# Pairing a minibinder with a greasy, charged surface

This site on a bacterial DUF1499 domain-containing protein mixes hydrophobic loop residues with charged side chains and exposed backbone. Covering the greasy parts is favorable, but it can strip water from polar neighbors that then need new partners. A 68-residue helical minibinder has to balance the two.

Target sequence: MSLFSCAGKRPSDLGVENGRLAACPSSPNCVSSEADDRIHGVPAFRLTTEPNRAWAAARQAVLDLPRTELVVDEPGYLHAECRSALMGFVDDLELHLRPDESRIEVRSASRLGYGDLGVNRRRVEGLRTNLRKLGRVE

Starting binder: NEPLTEEEFAELPAKFMPKAKKLMSMISAGESFEEAVKEAKKIPAEGLRELYQLTGNEKLEEVALAAQ

All structures and binding changes here are computational predictions, not experimental observations. Each variant is compared with the parent sequence, the best design up to that point. Residues belong to the binder unless marked as the target's.

## Helix 3 and the flanking contacts

Is the R49S, Y52S variant better, worse or the same for binding? Arg49 forms a salt bridge with target Asp91 and a hydrogen bond with target Ser110, while Tyr52 lies against target Gly115 and Leu117.

Prediction: Worse. The variant has no reliable binding position. Two small serines probably give up both polar pairing and packing, though their effects cannot be separated.

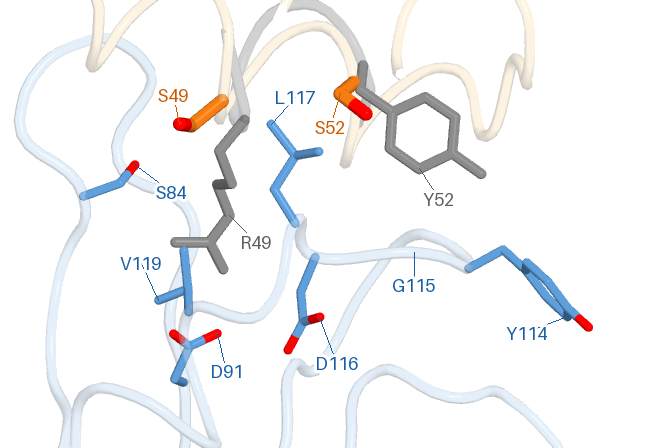
R49S and Y52S near target Asp91, Gly115 and Leu117, with old side chains gray, new ones orange and target residues blue. The close-ups each come from a single predicted structure, whose polar contacts are dashed; the text goes by what most predictions agree on, which may be fewer bonds.

What is the expected effect of R49N alone? Besides its polar partners, Arg49 touches target Val119 and sits near the like charge of target Arg123.

Prediction: Expected to diminish binding. No clear complex emerges. Short, neutral asparagine cannot form the salt bridge, which apparently matters more here than relieving repulsion.

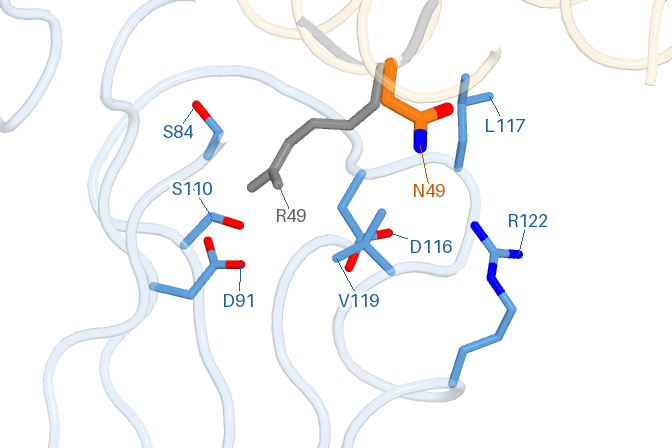
R49N beside target Asp91, Ser110 and Val119.

With Y52S and Q53S, is binding tightened or loosened? Tyr52 covers target Gly115 and Leu117; Gln53 rests on target Phe89 and hydrogen-bonds to the backbone of target Leu112.

Prediction: Loosened, by the look of it. The new contacts are uncertain, but serines may be too short to span these gaps.

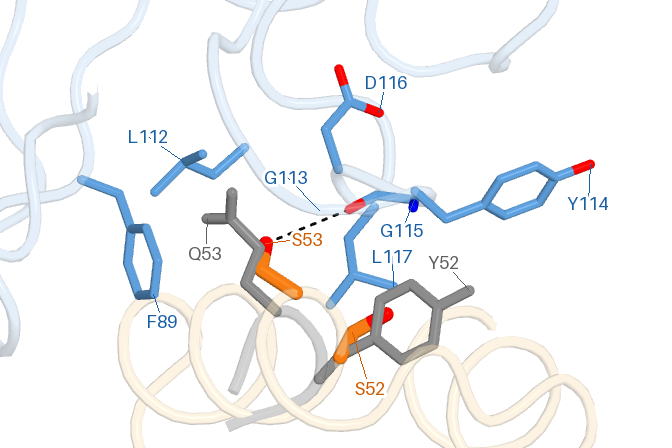
Y52S and Q53S with target Phe89, Leu112 and Leu117.

Which tag fits F16P with A64P: better, worse or tie? Phe16 in helix 1 touches target Leu86, and Ala64 in helix 4 touches target Leu117.

Prediction: Worse. The binder cannot be placed with confidence. Proline lacks the backbone hydrogen that helices rely on, so either replacement could distort the fold.

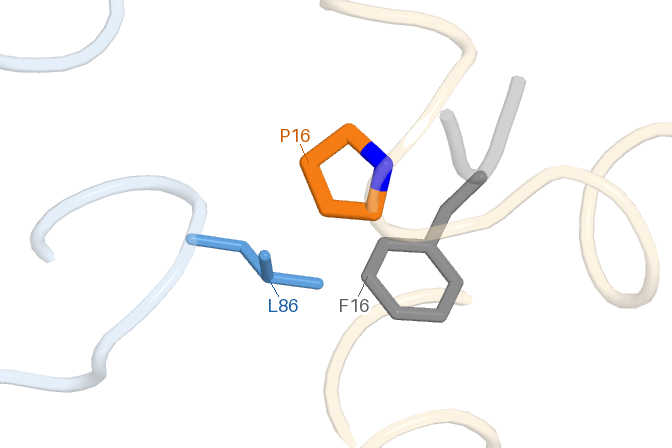
F16P near target Leu86, with the variant laid onto the parent's pose.

Does L4Q with R49N keep, gain or lose binding? Leu4, in the opening loop, only grazes target Ala85, while Arg49 pairs with target Asp91.

Prediction: Likely to lose binding. The complex is unresolved, and R49N, already unfavorable alone, could explain the loss. The starting design remains the parent sequence.

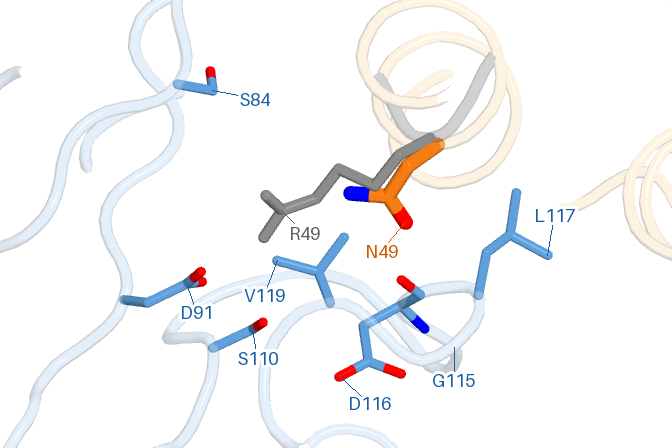
R49N among target Asp91, Ser110 and Leu117.

Is P13Y with Q53R better, worse or the same? Pro13 in helix 1 has no consistent target contact; Gln53 meets target Phe89 and Leu112.

Prediction: Better. Both replacements enter the parent sequence. Arg53 packs against target Phe89 and Asp116 and takes over Arg49's bonds to target Asp91 and Ser110, perhaps reaching them from a better angle. Tyr13 finds no steady partner, though removing proline may help the helix, so neither replacement earns sole credit. Elsewhere, Asn1 gains contacts with target Pro66 and Arg67, and Phe9 shifts from target Ala85 to target Leu3.

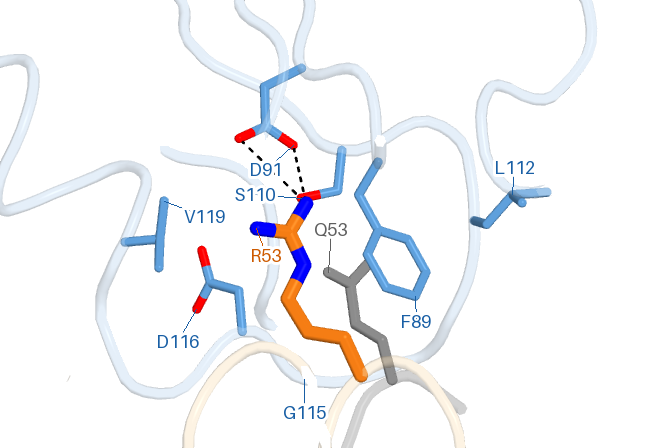
Q53R with target Phe89, Asp91 and Ser110.

What effect should E46F with R49M have? Glu46 in helix 3 forms a salt bridge with target Arg67, and Arg49 now leans on target Leu117, Val119 and Arg122.

Prediction: Expected to diminish binding. No dependable arrangement appears. Leaving target Arg67 without its acidic partner is a plausible cause, although methionine may contribute.

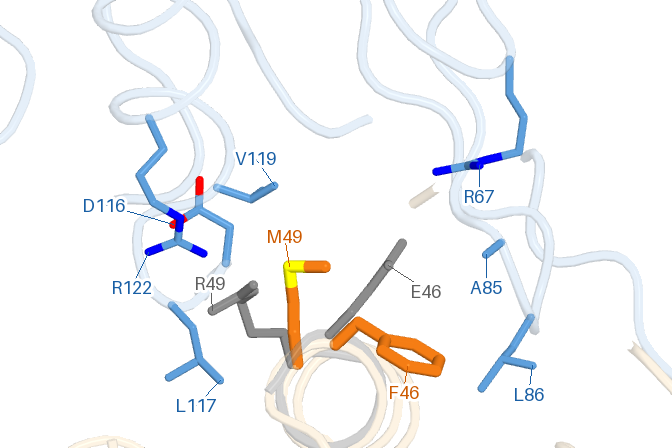
E46F and R49M with target Arg67, Leu117 and Arg122.

Does R49T tighten or loosen binding? Arg49 still lies against target Leu117 and Val119, close to the positive charge of target Arg122.

Prediction: Tightened, it appears, and Thr49 is carried forward. It keeps the contact with target Leu117, while Asn1 leaves target Pro66. With Arg53 serving target Asp91, a neutral residue can probably remove repulsion without costing the salt bridge, unlike the earlier R49N.

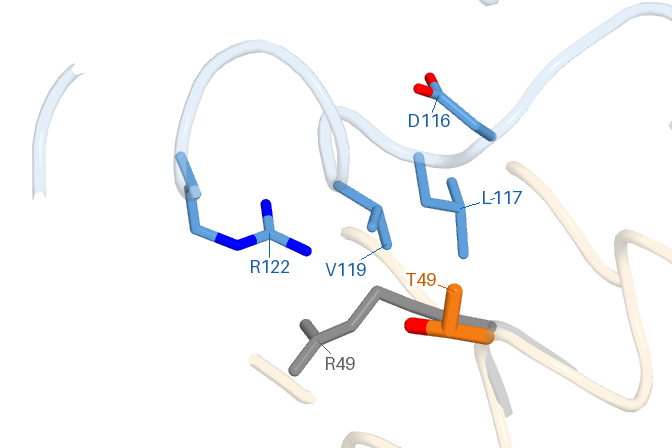
R49T beside target Leu117, Val119 and Arg122.

Is T49R with R53E better, worse or a tie? Thr49 touches target Leu117, and Arg53 bonds to target Asp91 and Ser110.

Prediction: Far worse. There is no trustworthy bound structure. Glutamate probably repels target Asp91, and restoring Arg49 does not compensate.

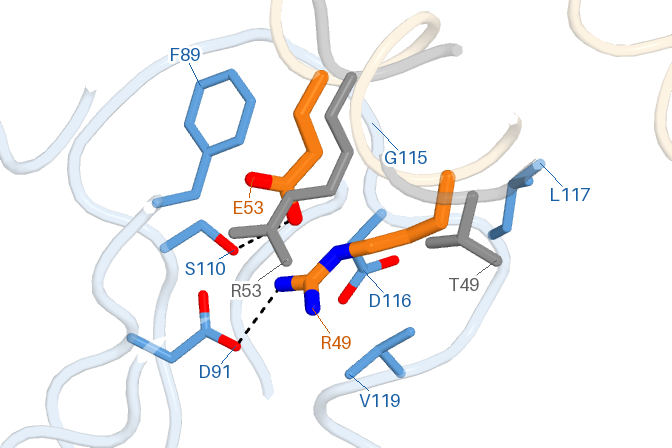
T49R and R53E with target Asp91, Ser110 and Leu117.

## Around the target's Leu86 loop, and away from the interface

Does E6S with L12M keep, gain or lose binding? Both sit in helix 1, where Glu6 has no regular partner and Leu12 contacts target Leu86.

Prediction: Likely to keep it, at about the same level. Met12 also meets target Leu86, suggesting that either hydrophobic side chain serves. Tyr13 picks up target Leu3, but the parent sequence stays unchanged.

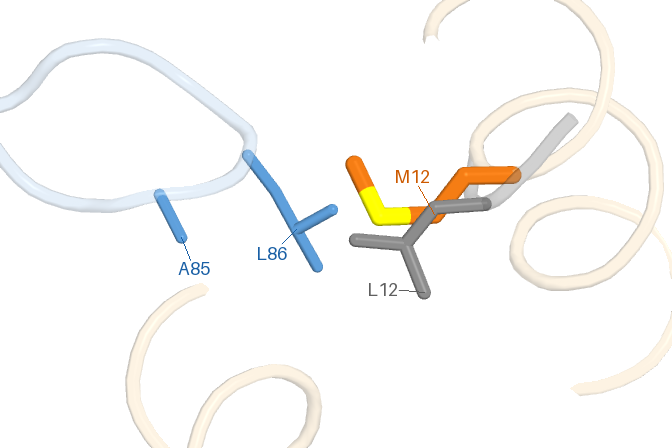
L12M next to target Ala85 and Leu86.

Is E50M better, worse or the same? Glu50 in helix 3 hydrogen-bonds to target Ser84 and to the backbone of target Ala85, Leu86 and Met87.

Prediction: Far worse. The binder finds no convincing position. Despite its greasy side chains, this loop seems to need a hydrogen-bond acceptor for its backbone, and methionine is a poor substitute for a carboxylate.

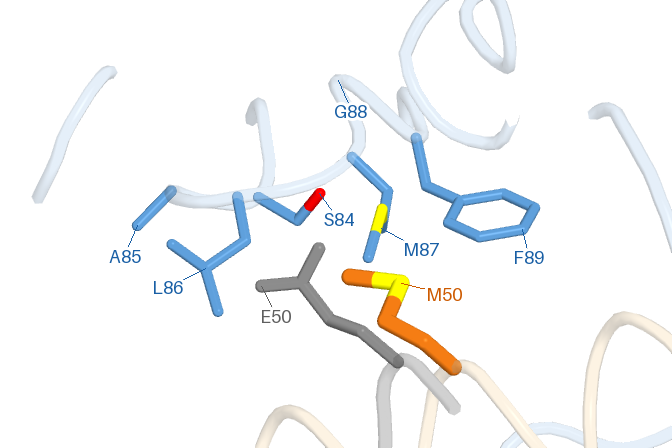
E50M at the target segment from Ser84 to Phe89.

What is the expected effect of P18E with E58P? Neither Pro18 in helix 1 nor Glu58 in helix 4 consistently touches the target.

Prediction: Expected to enhance binding. Both join the parent sequence. Neither new residue makes a steady contact, although Tyr13 now reaches target Leu86. The contacts do not readily explain the gain; a change in helix shape or stability might.

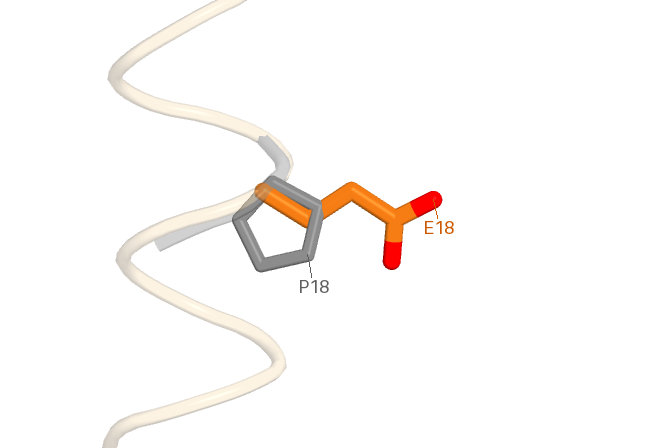
P18E, with no target residue close enough to draw.

## The polar center

With N1D and R53E, is binding tightened or loosened? Terminal Asn1 currently has no stable partner, while Arg53 engages target Phe89, Asp91 and Ser110.

Prediction: Greatly loosened, by the look of it. The binding position is uncertain. Both variants containing R53E fare badly, pointing to repulsion from target Asp91, though neither tests that replacement alone.

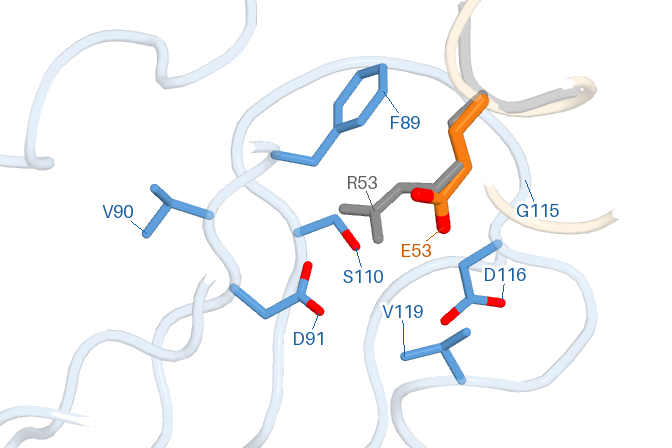
R53E near target Phe89, Asp91 and Ser110, with the variant laid onto the parent's pose.

Which tag suits E46W with E50M: better, worse or tie? Glu46 pairs with target Arg67, and Glu50 holds target Ser84 and the adjoining backbone.

Prediction: Far worse. No reliable complex forms in the model. E50M alone causes a large predicted loss, so tryptophan's share is unknown.

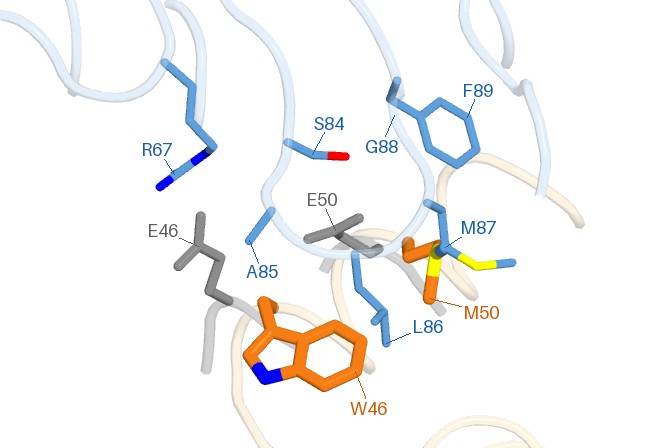
E46W and E50M with target Arg67, Ser84 and Leu86.

Should T49N with E50K keep, gain or lose binding? Thr49 rests against target Leu117 and Val119, while Glu50 bonds to the target's Leu86 loop.

Prediction: Likely to lose binding, by a wide margin. New contacts cannot be assigned. Lysine's charged tip donates hydrogen bonds where the loop apparently needs an acceptor, and Asn49 may add to the cost.

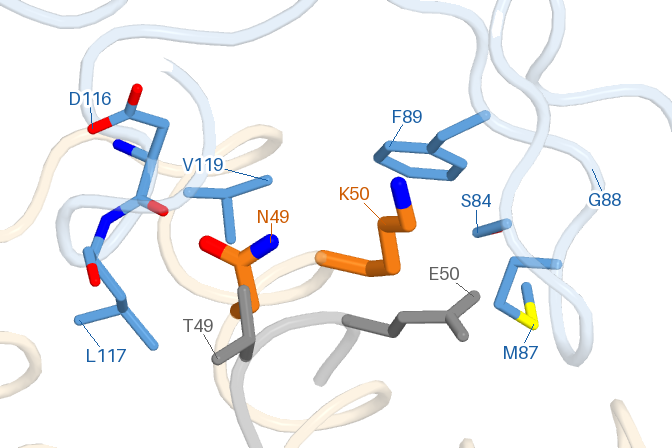
T49N and E50K with target Ser84, Met87 and Leu117.

## The hydrophobic flanks

Is F16L with Q68I better, worse or the same? Phe16 covers target Leu86 and Met87, while Gln68 at the chain's end has no lasting contact in this parent.

Prediction: Better, and both replacements are kept. Leu16 retains both partners, and Ile68 reaches target Leu117. Glu6 and Phe9 gain target Phe4, Asn1 meets target Arg67, and Phe9 and Tyr13 leave target Leu86. Extra hydrophobic cover and a resettled helix 1 could each contribute.

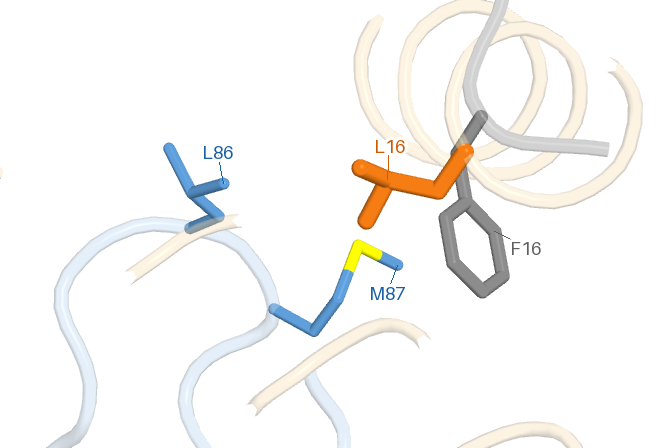
F16L with target Leu86 and Met87, with the old binder laid onto the new pose.

## What this target wants

The best design overall carries P13Y, F16L, P18E, R49T, Q53R, E58P and Q68I. Its interface is modelled with confidence, and it is predicted to bind far better than the start.

Final binder: NEPLTEEEFAELYAKLMEKAKKLMSMISAGESFEEAVKEAKKIPAEGLTELYRLTGNPKLEEVALAAI

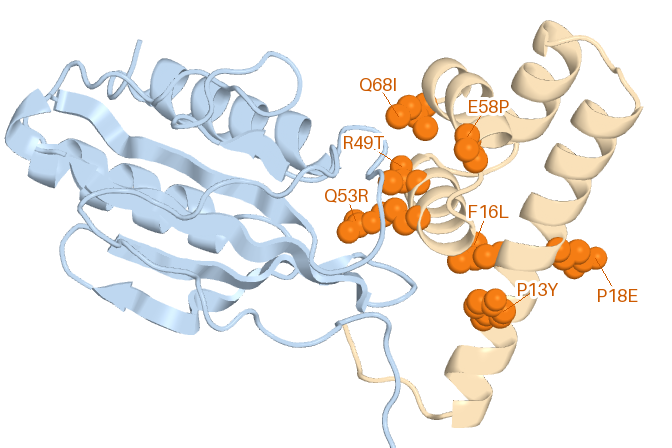
The final complex, with the target pale blue, the binder pale orange and side chains that differ from the start as orange spheres.

The predictions favor a polar center on helix 3: glutamate at 50 for target Ser84 and the loop backbone, and arginine at 53 for target Asp91 and Ser110. Glutamate at 46 complements target Arg67, though it is never changed alone. Once Arg53 is present, small, neutral threonine is preferred to arginine at 49.

Around that center, they favor hydrophobic cover. Phe9, Leu12, Tyr13, Leu16 and Leu54 gather around target Leu86 and Met87, with Phe9 also meeting the target's N-terminal loop. Thr49, Tyr52, Ala64, Leu65 and Ile68 surround target Leu117.

They argue against methionine or lysine at 50, an acid at 53, and leaving target Asp91 without a positive partner. Paired replacements also caution against shrinking Tyr52 or putting prolines at the helical contact positions 16 and 64.